Client: The target is the HMA domain of Arabidopsis thaliana heavy metal-associated isoprenylated plant protein 26: LQTVEIKVKMDCEGCERKVRRSVEGMKGVSSVTLEPKAHKVTVVGYVDPNKVVARMSHRTGKKVE

The starting antibody Fv, numbered sequentially along each chain: VH: QVQLQQSGAELARPGASVKLSCKASGYTFTGYQINWVKQRTGQGLEWIGEILPLSDTTYYNEKFKGKATLTADKSSSTAYMQLSSLTSEDSAVYFCTRGNEDDDDSESAYHYWGQGTLVTVSA VL: QAVVTQESALTTSPGETVTLTCRSSTGAVTTLDYANWVQEKPDHLFTGLIGGTSNRLPGVPARFSGSLIGDKAALTITGAQTEDEAIYFCALIGDSADVFGGGTKLTVL

Predicted complex (target, then binder):
């Protein structure tokens, strides 16, 4: 079980929508928490952190760290 | 096999509310978002909103905020849409849809469709 | 709010290649619009064909392909068949809303 903290800018409701959608459907994800003001997404689950970052980056087109 | 079984036709009076259901089977319910789509006779399709059953997060088309309320029951693998304050403009066929999660290059929202629920609003 | 525009009707023949297009009022369609293509057959039978611009969905015949052509999303049917007669909708996945086009009625004669 892993906790992955990701830095990504979410400065609009639509941006939050695409960010959340990008990772909630990933196999192994148990929860997703968005903190838009902190530019932070927390993903908990049996997941590969590198795949989470790559998927979020590809699906949103945003710089993801 | 993936199935989305929708509830039966609704006949309602103006000002009433109806609650439509969409029972999912053949897949892990929490792994995919459910969209709701409106089709009026002779008109195209309108996206109403989506629900992410894992988190119960909802997103709505601004046009439908205050009209539609999306919920999900994980224990029954069923998504719901309540339409409130019905008018004749709400008479339509309503669909639930599910996307496909398994493709990193895909943002698929409309792969599988329910059979539709007819809502008729008449005085 | 974007308006998504499709040809209202197209006619083709069995065995021919036909291309349906999907234009956005807000500018060029890109891969970040994640165009979806959906087929409606009689009696409200909807089936997804393409997601993410070009990804053919499971169970969809190989003759259907999606792409970007110029500023538009496109659905190409290579070797059209009579059962492909249907209405085809595109949907663009926006930041705050998904937007469907008006649909293209494809006739196969």
């Amino acid at each position: 079980l892993q906790t992955v903290e990701i830095k990504v800018k979410m400065d609009c409701e639509g941006c939050e929508r695409k960010v959340r959608r990008s990772v909630e459907g990933m196999k192994g994800v148990s929860s997703v928490t968005l903190e838009p003001k902190a530019h932070k997404v927390t993903v908990v689950g049996y997941v590969d952190p590198n795949k989470v970052v790559a998927r979020m980056s590809h699906r949103t087109g945003k710089k993801v760290e | 096999q993936v199935q989305l079984q929708q509830s039966g036709a609704e006949l309602a009076r103006p000002g009433a509310s109806v609650k439509l259901s969409c029972k999912a089977s053949g897949y892990t319910f929490t792994g995919y978002q459910i969209n709701w789509v409106k089709q009026r006779t002779g008109q195209g399709l309108e996206w109403i909103g989506e629900i992410l059953p894992l988190s119960d997060t909802t997103y709505y088309n601004e046009k439908f905020k205050g009209k539609a309320t999306l919920t999900a029951d994980k224990s029954s693998s069923t998504a719901y849409m309540q339409l409130s304050s019905l008018t004749s403009e709400d008479s339509a066929v309503y669909f639930c849809t599910r996307g496909n999660e398994d493709d990193d290059d895909s943002e698929s929202a409309y792969h599988y469709w329910g059979q539709g629920t007819l809502v008729t609003v008449s005085a | 709010q974007a308006v998504v525009t499709q040809e209202s009707a197209l006619t083709t023949s069995p065995g021919e290649t036909v291309t349906l297009t999907c234009r956005s009022s807000t500018g060029a369609v890109t891969t970040l619009d994640y165009a979806n293509w959906v087929q409606e057959k009689p009696d409200h039978l909807f089936t997804g064909l393409i997601g993410g611009t070009s990804n053919r969905l499971p169970g969809v015949p190989a003759r259907f392909s999606g792409s970007l052509i110029g500023d538009k999303a496109a659905l190409t049917i290579t070797g059209a068949q009579t059962e492909d007669e249907a209405i085809y909708f595109c949907a663009l996945i926006g930041d705050s809303a998904d937007v469907f086009g008006g649909g293209t009625k494809l006739t196969v004669l």

Consultant: Every structure and every change in binding here is predicted, not measured.

Client: Heavy-chain Tyr59 rests against target Arg17, and heavy-chain Asp104 grazes target Arg59. Can you tell me whether Tyr59Gln with Asp104Phe damages the interface?

Consultant: Yes, predicted binding suffers. Phe104 reaches target Ala54, Arg55 and His58, but Gln59 only brushes Arg17. Losing the ring against that arginine may outweigh the gain.

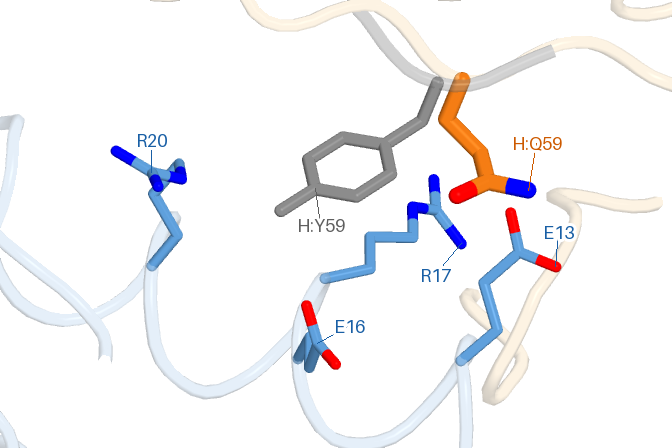
Heavy-chain Tyr59Gln near target Glu13, Glu16, Arg17 and Arg20, with the old side chain gray, the new one orange and target residues blue. These views use one predicted model apiece and draw its polar contacts as dashes; the discussion ignores those that don't recur across predictions.

Client: Light-chain Tyr34 hydrogen-bonds to the backbone of target His58 and Arg59, and light-chain Ile93 bonds through its backbone to target Lys18. Rate Tyr34Arg with Ile93Leu: helps, hurts, or neutral?

Consultant: Neutral, as modelled. Arg34 keeps the bond to Arg59. Leu93 loses Lys18, but new hydrogen bonds elsewhere may compensate.

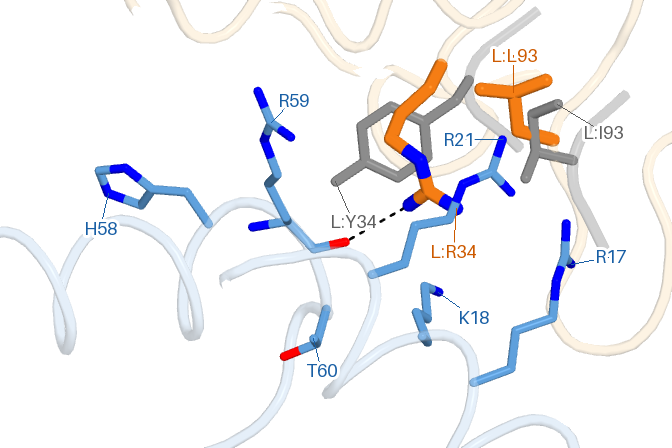
Light-chain Tyr34Arg and Ile93Leu with target Arg17, Lys18, Arg21, His58 and Arg59.

Client: Light-chain Leu32 makes a backbone bond to target Lys18. Verdict on Leu32Arg plus heavy-chain Tyr59Asp, at the ring against target Arg17?

Consultant: Severely detrimental in the prediction, which finds no reliable binding arrangement. Removing the ring and adding positive charge near a basic surface are both plausible causes.

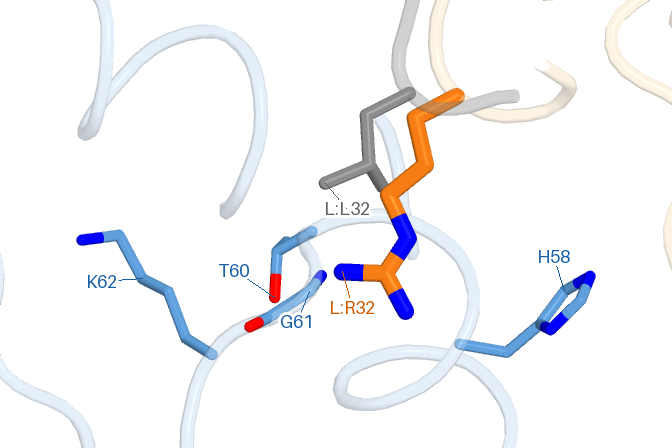
Light-chain Leu32Arg near target His58, Thr60, Gly61 and Lys62.

Client: Heavy-chain Glu107 forms salt bridges with target Arg21 and Arg59. Is binding enhanced by Glu107Lys with heavy-chain Tyr59Phe, again beside target Arg17?

Consultant: No, it is predicted to diminish. Phe59 still lies against Arg17, while Lys107 loses both bridges, making the charge reversal the likelier cause.

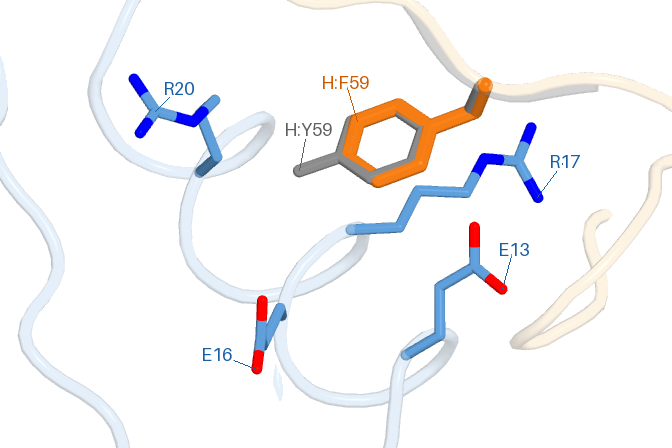
Heavy-chain Tyr59Phe near target Glu13, Glu16, Arg17 and Arg20.

Client: Light-chain Asp95 touches target Gly14 and pairs with Lys18, the partner of light-chain Leu32's backbone. Does Leu32Phe with Asp95Ser damage the interface?

Consultant: No, predicted binding holds. Phe32 adds contact with target Thr60 and Gly61, while Ser95 keeps Gly14 without the salt bridge. Gain and loss may cancel, or both may be minor.

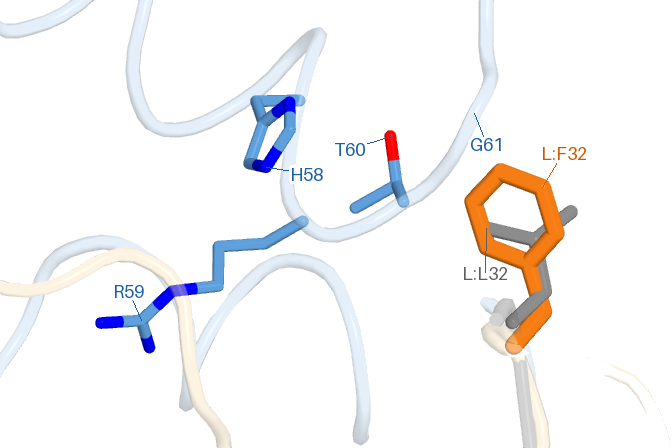
Light-chain Leu32Phe near target His58, Arg59, Thr60 and Gly61.

Client: Heavy-chain Leu52 lies across target Arg20, Arg21 and Glu24. How do you rate Leu52Phe with light-chain Leu32Tyr, at the backbone contact with target Lys18?

Consultant: It is predicted to help, and becomes the working design. Phe52 covers the same residues, perhaps more fully, since a flat ring suits long arginine side chains. Tyr32 adds target Thr60 and Gly61, and heavy-chain Ser55 and Tyr59 gain hydrogen bonds to Arg20. Neither edit can take sole credit.

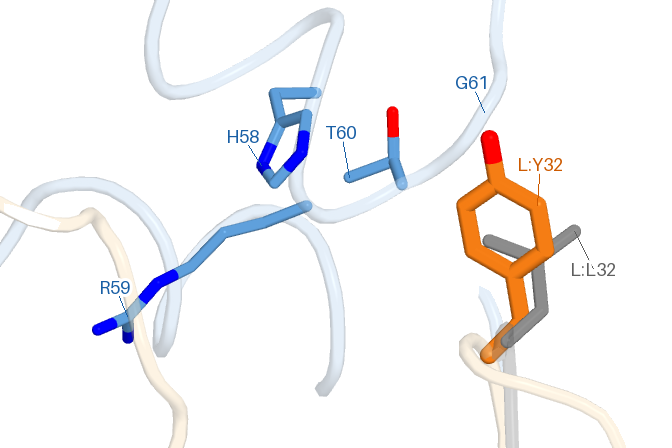
Light-chain Leu32Tyr near target His58, Arg59, Thr60 and Gly61.

Client: Heavy-chain Glu50 bridges to target Arg17 and Arg21, while heavy-chain Tyr59 touches Glu13, Arg17 and Arg20. Verdict on Glu50Arg with Tyr59Phe?

Consultant: Detrimental, by prediction. The antibody docks differently, with both new residues at target His58. The target's arginines probably repel Arg50.

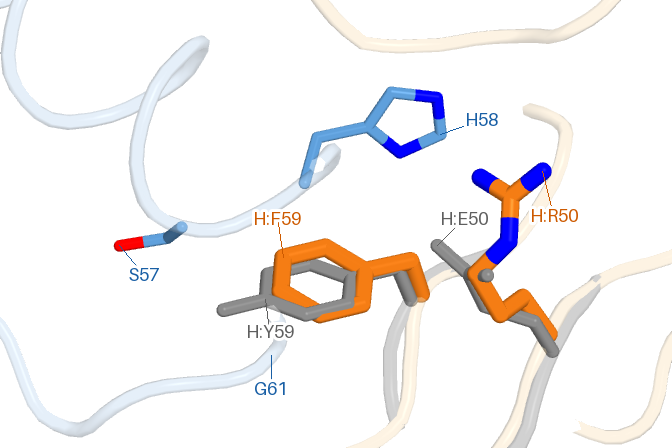
Heavy-chain Glu50Arg and Tyr59Phe near target Ser57, His58 and Gly61, with the earlier binder overlaid on the variant's pose.

Client: Heavy-chain Ala109 grazes target Arg21, and light-chain Asp98 pairs with Arg17 and Arg21. Is binding enhanced by Ala109Asp with Asp98Ala?

Consultant: No, computed binding is diminished. Asp109 bridges to Arg21, but Ala98 makes no lasting contact, and heavy-chain Glu107 loses its Arg21 bridge. An acid's placement apparently matters, even with net charge unchanged.

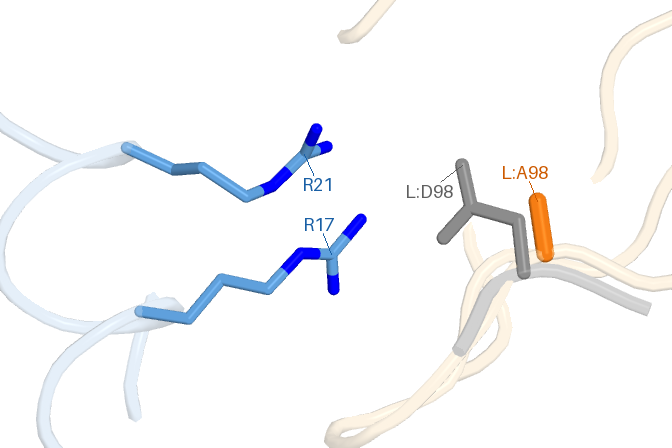
Light-chain Asp98Ala with target Arg17 and Arg21.

Client: Heavy-chain Thr57 touches target Arg20. Heavy-chain Asp105 hydrogen-bonds to target His58 and pairs with Arg59. Would Thr57Val with Asp105Tyr damage the interface?

Consultant: No, it likely benefits binding, and the working design takes both edits. Val57 stays against Arg20, and Tyr105 packs and hydrogen-bonds with His58 but gives up the salt bridge. More nonpolar contact may help, though the contacts don't clearly explain the gain.

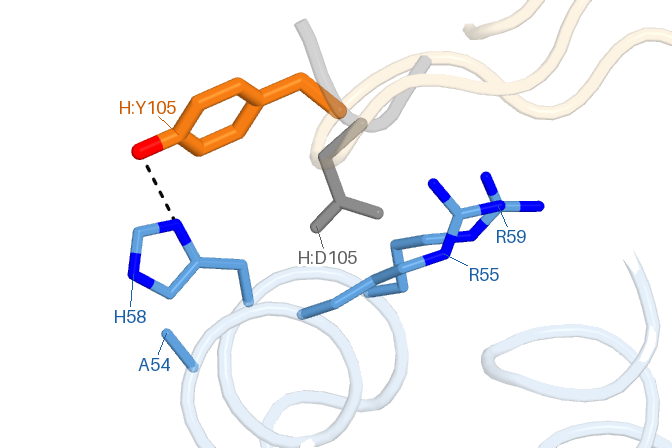
Heavy-chain Asp105Tyr near target Ala54, Arg55, His58 and Arg59.

Client: Heavy-chain Ser55 hydrogen-bonds to target Arg20 and Glu24, and light-chain Asp95 still meets target Gly14 and Lys18. Your rating for Ser55Arg with Asp95Tyr?

Consultant: It hurts badly in the model. The new arginine loses those bonds and touches target Ser31, while heavy-chain Leu54 leaves Glu24 and Ser30. Tyr95 contacts target Gly14, Cys15 and Lys18 without a salt bridge. Bulk at heavy-chain 55 may displace its loop.

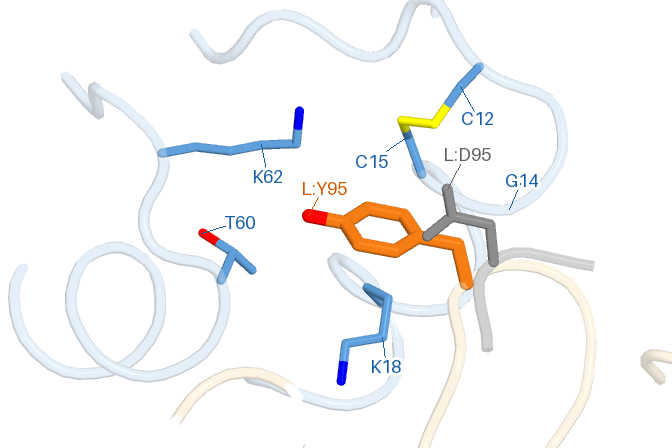
Light-chain Asp95Tyr near target Cys12, Gly14, Cys15 and Lys18.

Client: Heavy-chain Phe52 covers target Arg20, Arg21 and Glu24, and light-chain Tyr34 holds target Arg59. Verdict on Phe52Glu with Tyr34Asp?

Consultant: Predicted to be detrimental. Asp34 trades Arg59 for a bridge to target Lys18. Glu52 leaves both arginines and sits close to Glu24, probably repelling it. Even this basic target does not seem to welcome acids everywhere.

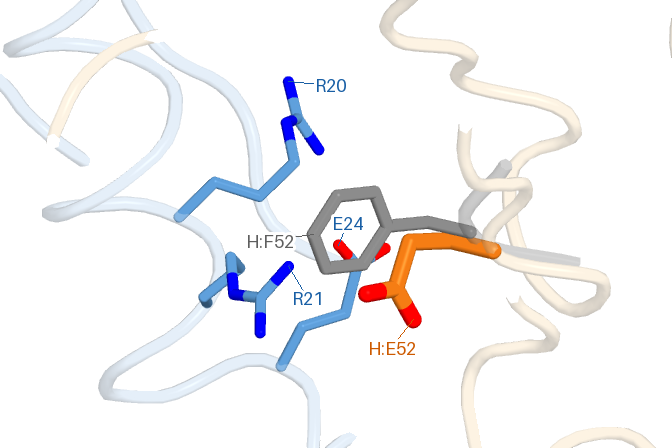
Heavy-chain Phe52Glu with target Arg20, Arg21 and Glu24.

Client: Heavy-chain Gln33 skims target Arg21, and heavy-chain Glu50 pairs with Arg17 and Arg21. Is binding enhanced by Gln33Glu with Glu50Arg?

Consultant: No, predicted binding falls sharply, with no dependable pose. An added acid at 33 apparently cannot offset reversing the charge at 50.

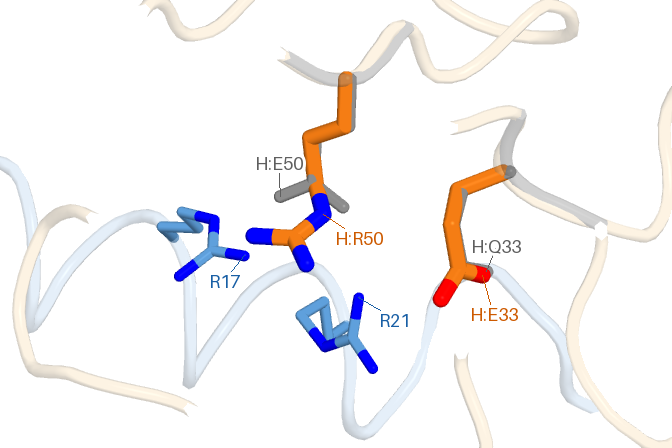
Heavy-chain Gln33Glu and Glu50Arg near target Arg17 and Arg21, with the variant overlaid on the earlier pose.

Client: Heavy-chain Pro53 has no persistent target contact, while light-chain Asp95 meets target Gly14 and Lys18. Does Pro53Ile with Asp95Ser damage the interface?

Consultant: No, binding is expected to benefit, and both edits join the working design. Ser95 touches Gly14 and Lys18 and adds a backbone bond to target Arg17. Ile53 only brushes target Glu24, though replacing proline may let the loop settle. Asp95Ser also appeared in a neutral variant, so the credit is uncertain.

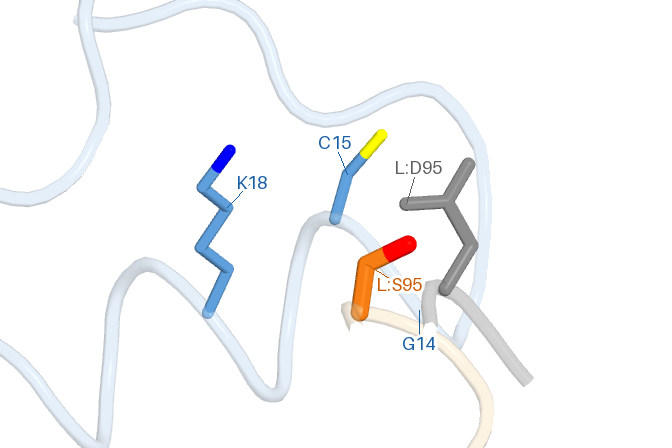
Light-chain Asp95Ser with target Gly14, Cys15 and Lys18.

Client: Heavy-chain Tyr105 leans on target His58, and light-chain Gly94 makes backbone bonds to target Arg17 and Arg21. Rate Tyr105Arg with Gly94Gln.

Consultant: Neutral, by prediction. Arg105 only skims target His58 and Arg59, and Gln94 keeps just the Arg17 bond. The lost contacts seem dispensable here.

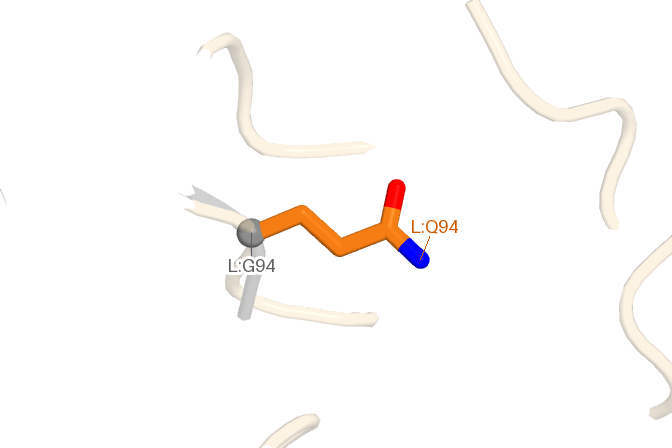
Light-chain Gly94Gln, with no target residue near enough to draw.

Client: Heavy-chain Leu54 sits against target Glu24, Val29 and Ser30. Light-chain Tyr34 touches target Arg59 and bonds to its backbone. Verdict on Leu54Tyr with Tyr34Phe?

Consultant: Strongly detrimental, as computed. Tyr54 shifts to target Ser30 and Ser31, perhaps too large for leucine's niche. Phe34 still touches Arg59 but lacks the bonding hydroxyl, and heavy-chain Asp104 also loses its bond there. Either edit could be responsible.

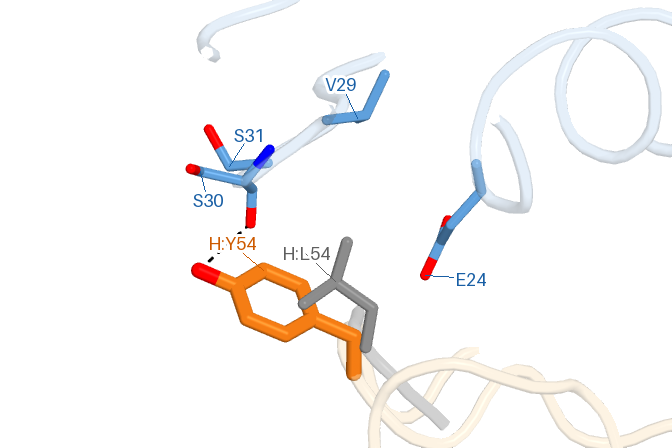
Heavy-chain Leu54Tyr near target Glu24, Val29, Ser30 and Ser31.

Client: Heavy-chain Glu50 pairs with target Arg17, and heavy-chain Tyr59 spans Glu13, Glu16, Arg17 and Arg20. Is binding enhanced by Glu50Lys with Tyr59Thr?

Consultant: No, modelled binding is diminished. The antibody changes position, bringing both residues to target His58. Losing the acid and the ring probably releases Arg17.

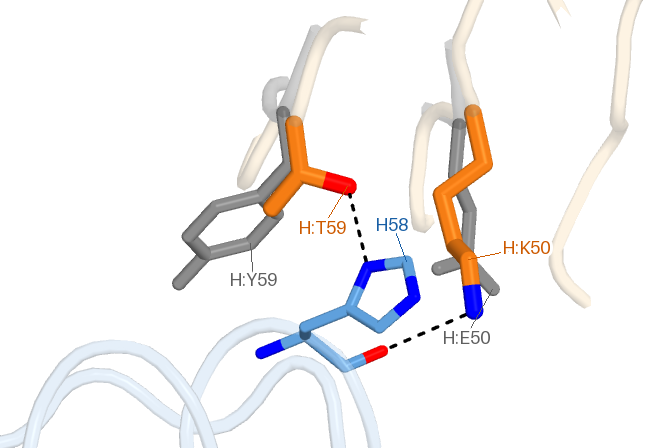
Heavy-chain Glu50Lys and Tyr59Thr near target His58, with the earlier binder overlaid on the variant's pose.

Client: Heavy-chain Phe52 covers target Arg20, Arg21 and Glu24, and light-chain Gly94's backbone holds Arg17 and Arg21. Would Phe52Val with Gly94Pro damage the interface?

Consultant: Yes, predicted binding suffers greatly. Val52 reaches only Glu24, probably too short to cover the arginines. Pro94 loses both backbone bonds, perhaps because proline constrains the loop.

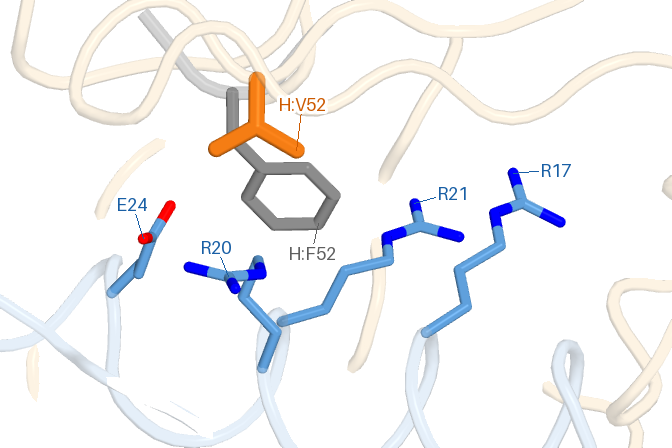
Heavy-chain Phe52Val with target Arg17, Arg20, Arg21 and Glu24.

Client: Which design comes out best overall?

Consultant: The working design, with heavy-chain Leu52Phe, Pro53Ile, Thr57Val and Asp105Tyr, and light-chain Leu32Tyr and Asp95Ser. It is predicted to bind far better than the start, with a confidently modelled interface.

Its sequence: VH: QVQLQQSGAELARPGASVKLSCKASGYTFTGYQINWVKQRTGQGLEWIGEIFILSDVTYYNEKFKGKATLTADKSSSTAYMQLSSLTSEDSAVYFCTRGNEDDDYSESAYHYWGQGTLVTVSA VL: QAVVTQESALTTSPGETVTLTCRSSTGAVTTYDYANWVQEKPDHLFTGLIGGTSNRLPGVPARFSGSLIGDKAALTITGAQTEDEAIYFCALIGSSADVFGGGTKLTVL

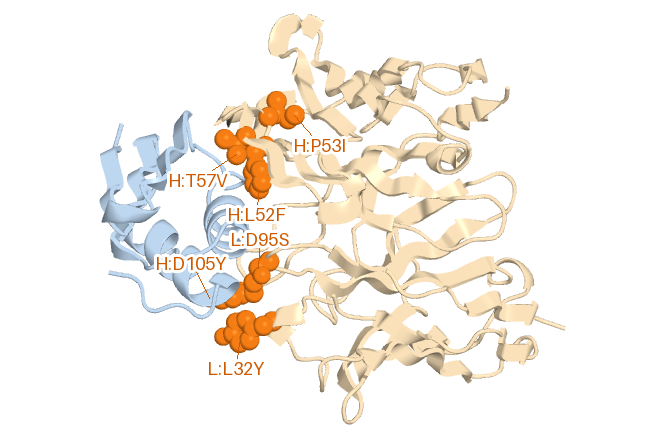
The final complex, with the target pale blue, the binder pale orange and side chains that differ from the start as orange spheres.

Client: What does this target want from a binder?

Consultant: The predictions favor acids placed against its arginines: heavy-chain Glu50 and light-chain Asp98 at target Arg17, and heavy-chain Glu107 at target Arg21 and Arg59.

They also favor rings over those long side chains, with heavy-chain Phe52 across target Arg20 and Arg21, and Tyr59 along Arg17 and Arg20. Near target Glu24, they favor leucine at heavy-chain 54 and a small hydrogen-bonding serine at 55. On the light chain, Tyr32 touches target Gly61, Ser95 reaches Arg17 through its backbone, and position 34 seems to need a hydrogen-bond donor for target Arg59's backbone.

The predictions argue against positive charge at heavy-chain 50 or 107, an acid or short side chain at 52, bulk at 54 or 55, replacing Tyr59, and proline at light-chain 94. Since every variant pairs two edits, each single-position preference remains an inference.